The site on this target, an ABM domain-containing protein from an Actinomycetes bacterium, posed a problem of mixed chemistry. Its helices offered a patch of alanines and valine, with little side chain to grip, bordered by glutamates and arginine. A binder had to cover the nonpolar surface while accommodating charges of both signs.

Target sequence: MTYAYVQDVAAGWEAYERVAAALGEETPDGLIVHAAGPTGGGFRIVEVWESEASWERFREERLRPAVRAVAGDAPAQEPVFESLAVKHVIRA

Starting nanobody: EVQLVESGGGVVQPGGSLRLSCAASGSISSITALAWYRQAPGKQRELVALIFSDGDTYSADSVKGRFTISRVNAKDTVYLQMNSLRPEDTALYYCYMYKPVDDGVLRYWGQGTLVTVSS

This is the structural model for those sequences.
Amino acid sequence: MTYAYVQDVAAGWEAYERVAAALGEETPDGLIVHAAGPTGGGFRIVEVWESEASWERFREERLRPAVRAVAGDAPAQEPVFESLAVKHVIRA
Amino acid sequence: EVQLVESGGGVVQPGGSLRLSCAASGSISSITALAWYRQAPGKQRELVALIFSDGDTYSADSVKGRFTISRVNAKDTVYLQMNSLRPEDTALYYCYMYKPVDDGVLRYWGQGTLVTVSS
């Protein structure tokens, strides 16, 4: 089942860029859309995945190491997730 | 436009050392991150070590204590000191640069330098 969420992070855009640098540019298997940008309170990420399982694999295999590269073992600020029960996807 | 040229790869025995160099054709002083990645045949490319503009560094658990990333901004060069090499370190090693710009980011990869660790 298609998996989508919005994440708001109360940190500066530089923090997004440091994690993006650590991830490299290889598109993860199962990613449909990634969009991100600064907001008045930090930055926001919008993602759509082919499945929650594909997102969980990316999170464990690539995202957690990249976050560790940026922040070490220190606790990151707790992200705010809002998931979407996806009923319809149109791809360009 | 920045070009990255890796050098220093070669064939070495287990337990040996190599120092990889990555020369950039432009200034590295404003770069968010510089890194070394590696790719063994049939495997996905993986992050080996990373250095940020403020000097913070990271090394993957598989190489921690054995590999050290450093940079010399005056030479526009990034290094990877590789000690206590093991056969599983055999891979093509890539230099990587992440450069933020006004309307996005620029990512640069070198062509790679081969490291082979075999007895």

All structures and binding outcomes here were predicted by a model, and none was measured. Numbering runs sequentially along each chain and follows no antibody scheme.

In the starting model, the nanobody's CDR2 gathered around target Arg18 and reached Ala22 and Ala69, while CDR3 lay across target Glu17, Ala20, Ala21 and Glu25. Framework residues, including Tyr37 and Trp109, also touched the target. In each trial a script made swaps in the best design so far, called the parent sequence.

## Trial 1: positions 52 and 98

With Phe52→Trp + Tyr98→Arg, computed binding went up. In CDR2, Phe52 had rested against target Arg18. The larger tryptophan kept that contact, hydrogen-bonded to the Arg18 backbone and spread over Ala22, Ala69 and Val70. In CDR3, Arg98 covered target Ala20 and Ala21 as tyrosine had, but added salt bridges to Glu17 and Glu25. The pose shifted, bringing binder Tyr37 against target Gly24 and Glu25 and costing binder Trp109 its hydrogen bond to Glu25. Either swap could have driven the gain, and both were carried forward.

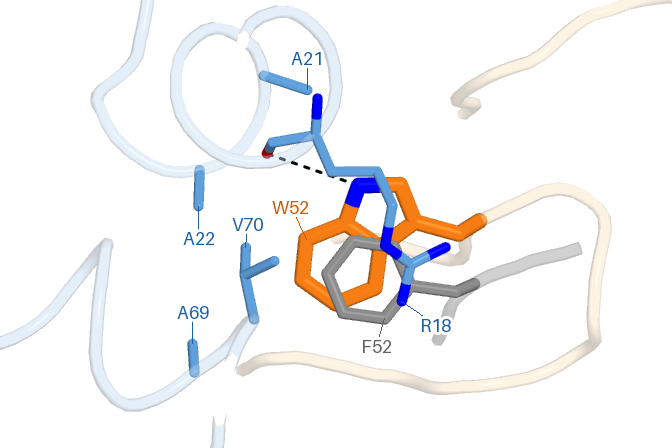
Phe52→Trp beside target Arg18, Ala22, Ala69 and Val70, with the old side chain gray, the new one orange and target residues blue. Dashes in these pictures mark polar contacts in a single prediction; only those that persist from model to model count as bonds in the text.

## Trial 2: position 50

Leu50→Phe ranked far worse than the parent sequence and was dropped. This CDR2 leucine had sat against target Ala21 and Ala22, whereas the variant could not be placed reliably. Alanines let a partner come close to the helix backbone, so there was probably no room for a rigid ring.

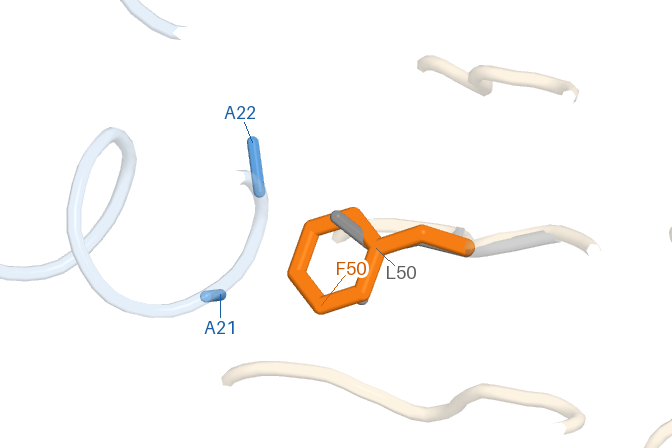
Leu50→Phe, overlaid on the parent pose, near target Ala21 and Ala22.

## Trial 3: position 56

Asp56→Ser scored above the parent sequence and was kept. A CDR2 salt bridge to target Arg18 became a hydrogen bond, and binder Tyr58 gained contact with target Ala22. Since binder Asp54 already paired with that arginine, a small neutral hydroxyl may have served better than a second carboxylate, which is costly to strip of water.

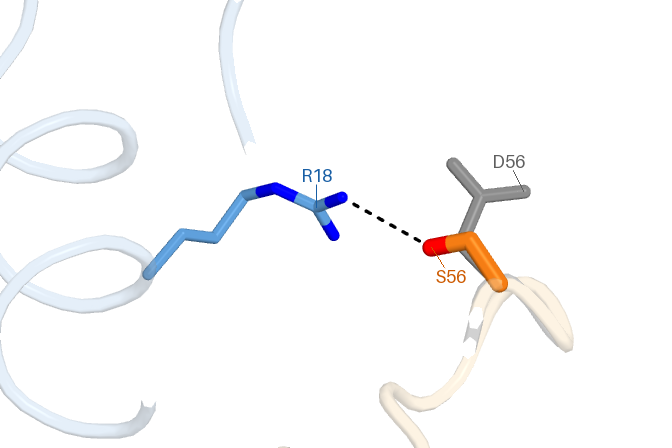
Asp56→Ser beside target Arg18.

## Trial 4: positions 50, 96, 98 and 107

Predicted binding was far weaker with Leu50→Phe + Tyr96→Ala + Arg98→Lys + Arg107→Lys, and no dependable pose emerged. In the parent sequence, all three CDR3 residues had engaged target Glu25. The lysines preserved charge, but alanine removed a hydrogen-bonding group. Phe50 had already done badly alone, so the result said little about the other swaps.

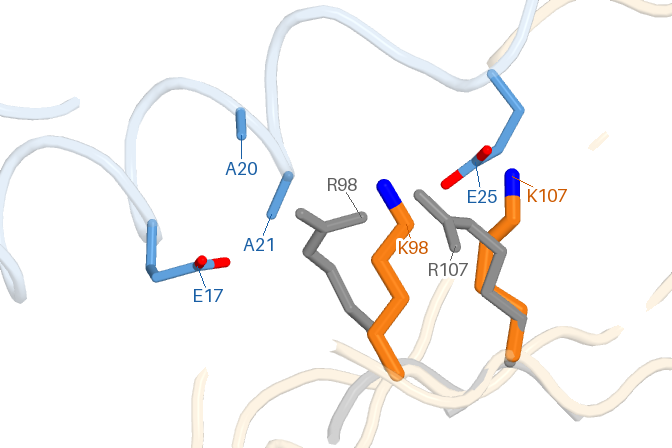
Arg98→Lys + Arg107→Lys, overlaid on the parent pose, near target Glu17, Ala20, Ala21 and Glu25.

## Trial 5: positions 52, 98, 100 and 107

Trp52→Asp + Arg98→Leu + Pro100→His + Arg107→Lys sent computed binding sharply down, leaving the arrangement of the complex uncertain. Aspartate put a charge where tryptophan had covered nonpolar surface, and leucine could not replace the salt bridges to target Glu17 and Glu25. Both were plausible causes, though neither was isolated.

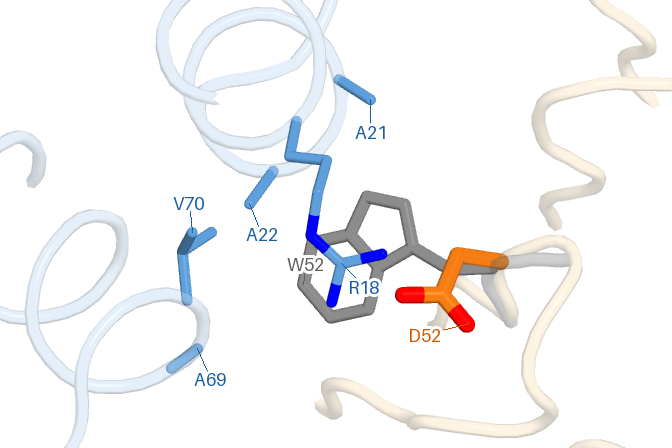
Trp52→Asp, overlaid on the parent pose, near target Arg18, Ala22, Ala69 and Val70.

## Trial 6: positions 52, 100, 105 and 107

Trp52→Leu + Pro100→Ser + Val105→Ile + Arg107→Leu scored far below the parent sequence, without a trustworthy pose. Leu52 was nonpolar but lacked the indole's breadth and hydrogen-bond donor, and Leu107 gave up the charge that had paired with target Glu25. The other two swaps, in CDR3 near target Glu17, might also have contributed.

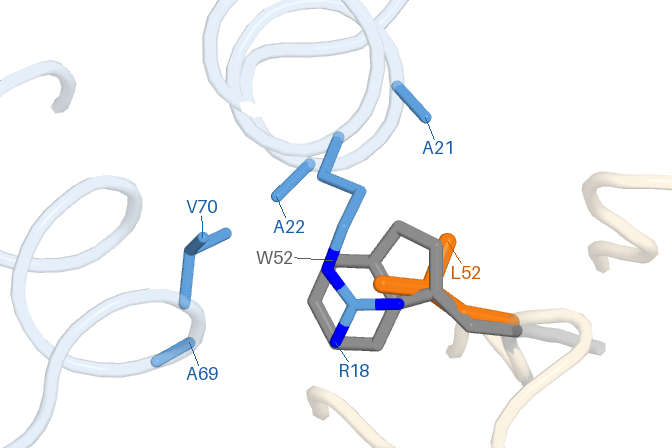
Trp52→Leu, overlaid on the parent pose, near target Arg18, Ala22, Ala69 and Val70.

## Trial 7: positions 54 and 98

The pair Asp54→Phe + Arg98→Asn ranked far worse, and the model could not settle the binder on the site. Asp54 had paired with target Arg18, and Arg98 with target Glu17 and Glu25. Both replacements were neutral, so the likely cost was lost charge pairing in CDR2 and CDR3 at once.

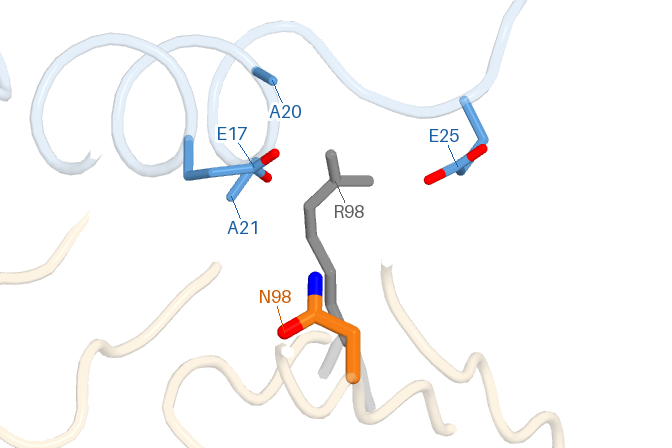
Arg98→Asn, overlaid on the parent pose, near target Glu17, Ala20, Ala21 and Glu25.

## Trial 8: position 98

Arg98→Tyr, a return to the starting residue, made predicted binding far weaker and the pose unreliable. Tyrosine had covered target Ala20 and Ala21 in the starting design, but it could not form salt bridges with Glu17 and Glu25. This lone swap showed that the parent sequence depended on Arg98, probably for its long, positively charged side chain.

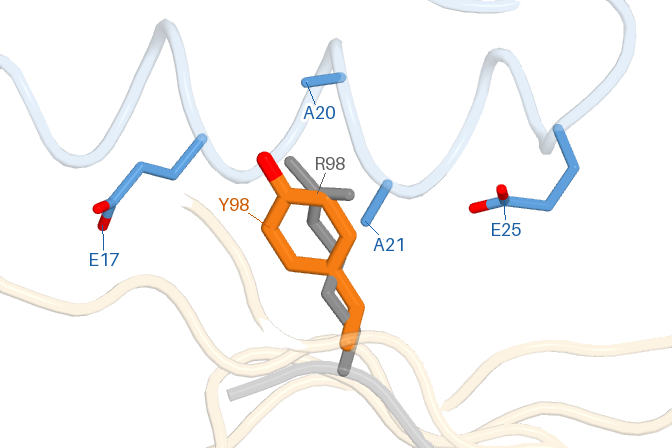
Arg98→Tyr beside target Glu17, Ala20, Ala21 and Glu25.

## Trial 9: position 50

Leu50→Phe, now made alongside Ser56, again scored far below the parent sequence. Leucine had lain against target Ala21, and phenylalanine gave no convincing complex. If crowding was the trouble, the change at binder position 56 had not relieved it.

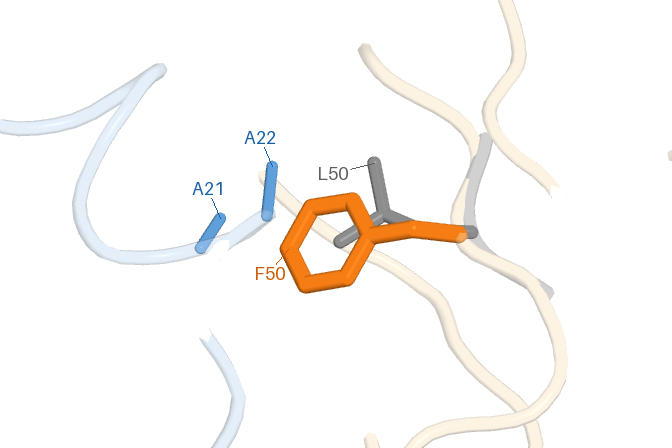
Leu50→Phe, overlaid on the parent pose, near target Ala21 and Ala22.

## Trial 10: position 58

Computed binding went down with Tyr58→Val, so tyrosine stayed. Its ring had stretched from CDR2 across target Ala22, Pro65 and Ala69, whereas valine reached only Ala69. Binder Trp52 also lost its hydrogen bond to the target Arg18 backbone, suggesting that a longer side chain here helped seat the tryptophan.

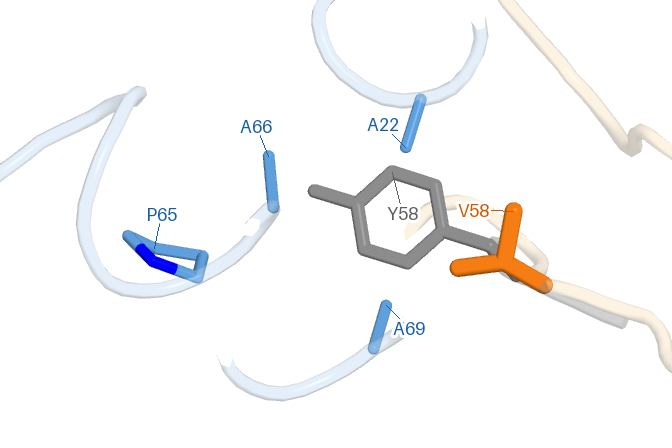
Tyr58→Val beside target Ala22, Pro65, Ala66 and Ala69.

## Trial 11: positions 50 and 100

Leu50→Ser + Pro100→Leu ranked far worse, with no credible placement. Leu50 had touched target Ala21, and Pro100 target Glu17. A small polar serine would be expected to cover an alanine poorly, although this trial alone could not separate that effect from the loss of proline in CDR3.

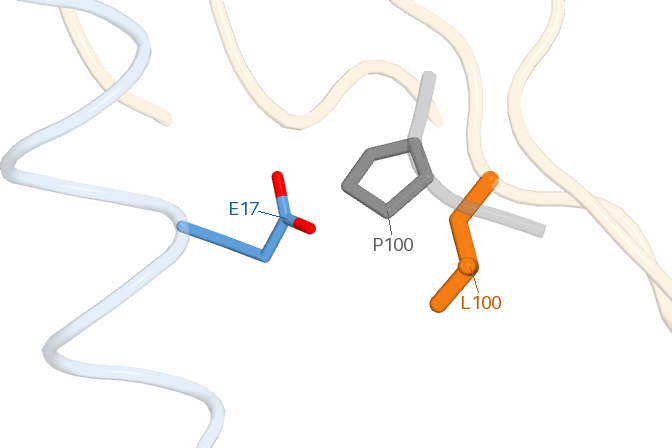
Pro100→Leu, overlaid on the parent pose, near target Glu17.

## Trial 12: positions 56, 96, 98 and 105

With Ser56→Leu + Tyr96→Asp + Arg98→Ser + Val105→Pro, predicted binding was much weaker and the pose unresolved. The swaps removed a hydrogen-bond partner of target Arg18, put an acid where tyrosine had met target Glu25, and took away the bridging arginine. Charge repulsion seemed likely, and proline may also have distorted CDR3.

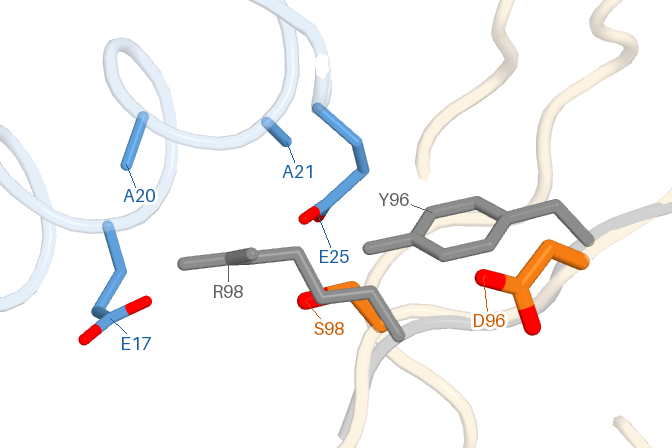
Tyr96→Asp + Arg98→Ser, overlaid on the parent pose, near target Glu17, Ala20, Ala21 and Glu25.

## Trial 13: positions 52 and 56

Trp52→Phe + Ser56→Thr scored far below the parent sequence. Phenylalanine still touched target Arg18 and Val70 but lost Ala22, Ala69 and the backbone hydrogen bond, while threonine only grazed Arg18. Target Ala22 now met binder Leu50 instead of Tyr58. Two conservative swaps had thus each removed a hydrogen bond to the same arginine, which, with the thinner packing, probably explained the fall.

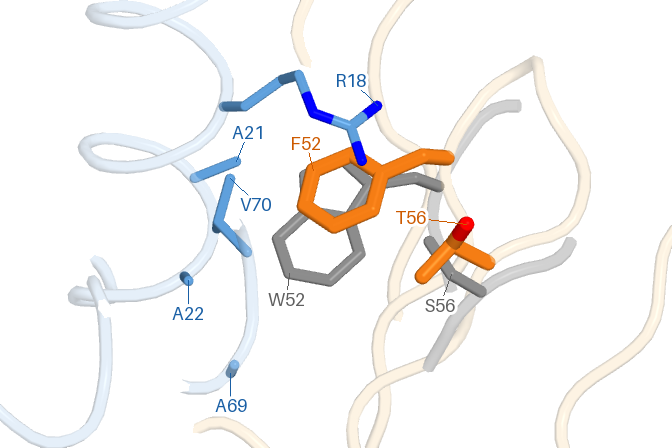
Trp52→Phe + Ser56→Thr beside target Arg18, Ala22, Ala69 and Val70.

## Trial 14: positions 32, 96, 100 and 107

Thr32→Ser + Tyr96→His + Pro100→Leu + Arg107→Lys ranked better, and all four swaps entered the parent sequence. In CDR1, Ser32 hydrogen-bonded to target Glu17, where threonine had made no lasting contact. His96 kept the hydrogen bond and Lys107 the salt bridge to target Glu25, while Leu100 leaned on Glu17 as proline had. Binder Leu50 regained target Ala22, and binder Gln44 lost touch with target Glu26.

The new hydrogen bond was an attractive explanation, but no swap was tested alone. The tolerance of Leu100 here did point toward Ser50 as the problem in trial 11.

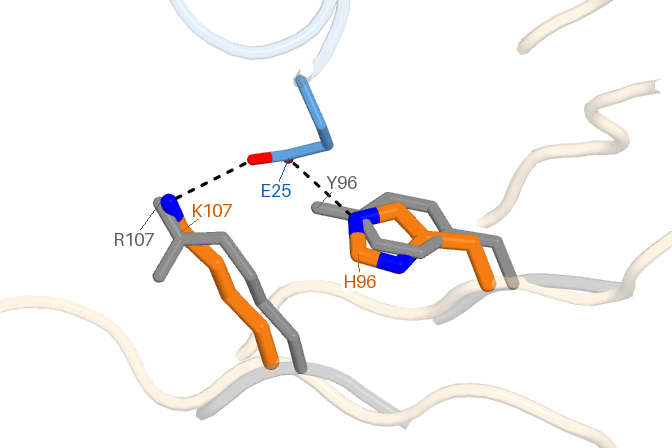
Tyr96→His + Arg107→Lys beside target Glu25.

## Trial 15: positions 34 and 58

Leu34→Met + Tyr58→Leu left computed binding about level and was not adopted. Neither residue at CDR1 position 34 made steady contact with the target. Leu58 covered target Ala22 and Ala69 as tyrosine had, suggesting that reach, which valine lacked, mattered more than aromaticity. Elsewhere, binder Ser32 gained packing against target Glu17, while binder Leu50 and Trp52 lost target Ala22 and Ala69, respectively.

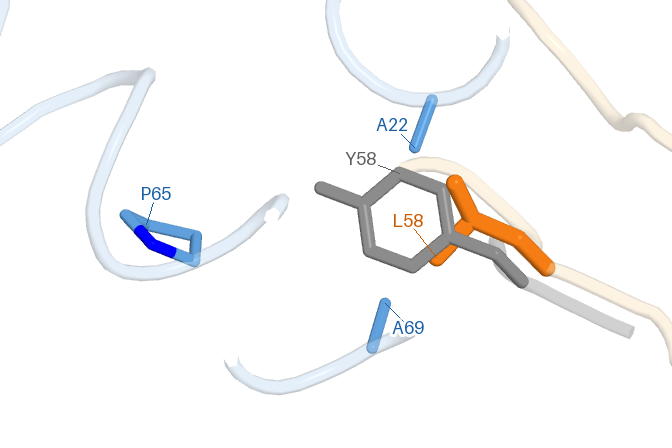
Tyr58→Leu beside target Ala22, Pro65 and Ala69.

## Trial 16: positions 100 and 105

Predicted binding was weaker with Leu100→Tyr + Val105→Tyr. Tyr100 stayed against target Glu17 and added a hydrogen bond to its backbone. Tyr105 bonded to target Glu25, where valine had only brushed Glu17. However, Glu17 lost its hydrogen bond from binder Ser32 and its salt bridge with binder Arg98, so the rings appeared to displace better interactions than they supplied.

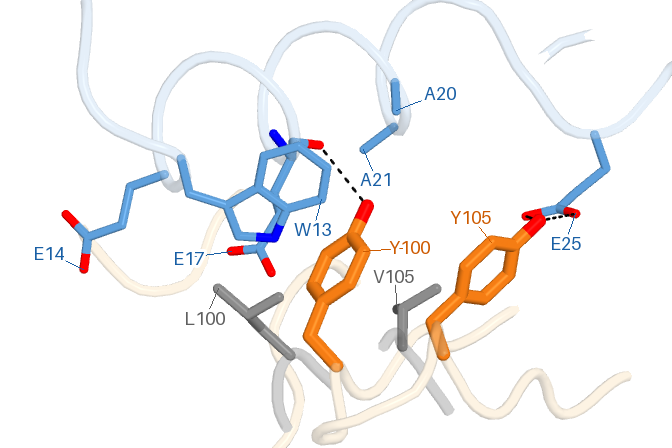
Leu100→Tyr + Val105→Tyr beside target Trp13, Glu14, Glu17 and Glu25.

## Trial 17: position 104

Gly104→Glu ranked about the same, and the parent sequence was retained. Neither residue at this CDR3 position held onto the target, so the new charge probably faced solvent. Neighbouring binder Asp103 gained packing and a backbone hydrogen bond with target Trp13, without evident benefit.

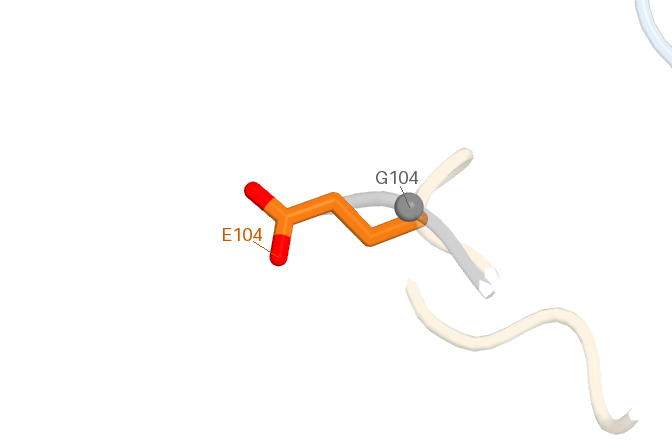
Gly104→Glu, with no target residue close enough to be drawn.

## Trial 18: position 54

Computed binding went down steeply with Asp54→Ala, and the binder could no longer be placed with confidence. Alanine removed the CDR2 carboxylate that had paired with target Arg18. With serine at binder position 56, this had been the arginine's remaining salt bridge to the nanobody, and the interface seemed to rely on it.

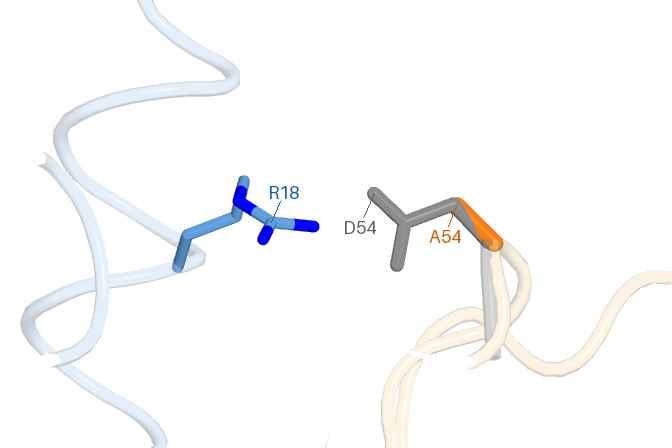
Asp54→Ala, overlaid on the parent pose, near target Arg18.

## The resulting design

The best design came from trial 14 and ranked far better than the start, although its predicted interface was only moderately confident. It carried Thr32→Ser + Phe52→Trp + Asp56→Ser + Tyr96→His + Tyr98→Arg + Pro100→Leu + Arg107→Lys.

Final sequence: EVQLVESGGGVVQPGGSLRLSCAASGSISSISALAWYRQAPGKQRELVALIWSDGSTYSADSVKGRFTISRVNAKDTVYLQMNSLRPEDTALYYCHMRKLVDDGVLKYWGQGTLVTVSS

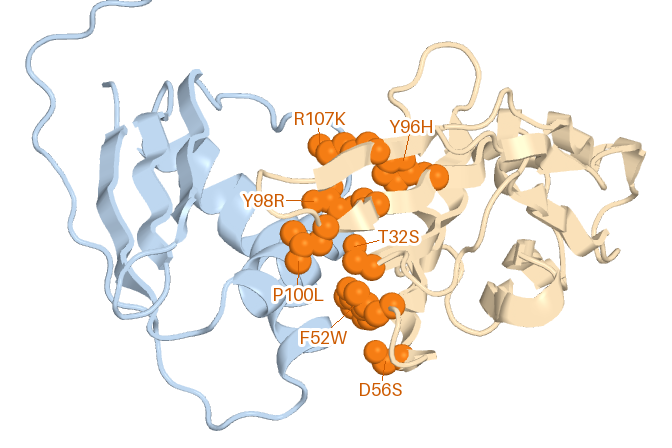
The whole final complex, with the target pale blue, the binder pale orange and side chains that differ from the start as orange spheres.

The predictions favored a closely fitted nonpolar centre with matched charges around it. Over the target's alanine patch, that meant binder Leu50, the broad, hydrogen-bonding Trp52, and a side chain at 58 with the reach of tyrosine or leucine. Target Arg18 was best met by an acid at binder position 54 and serine at 56. Target Glu17 and Glu25 were best bridged by binder Arg98, accompanied by hydrogen-bonding residues at 32 and 96 and a positive charge at 107.

The changes to avoid, by these predictions, were phenylalanine at binder position 50, valine at 58, loss of the charge at 54 or 98, and probably serine at 50 or a smaller residue at 52. Extra contacts from bulky CDR3 side chains were disfavored when they came at the expense of the polar network around target Glu17.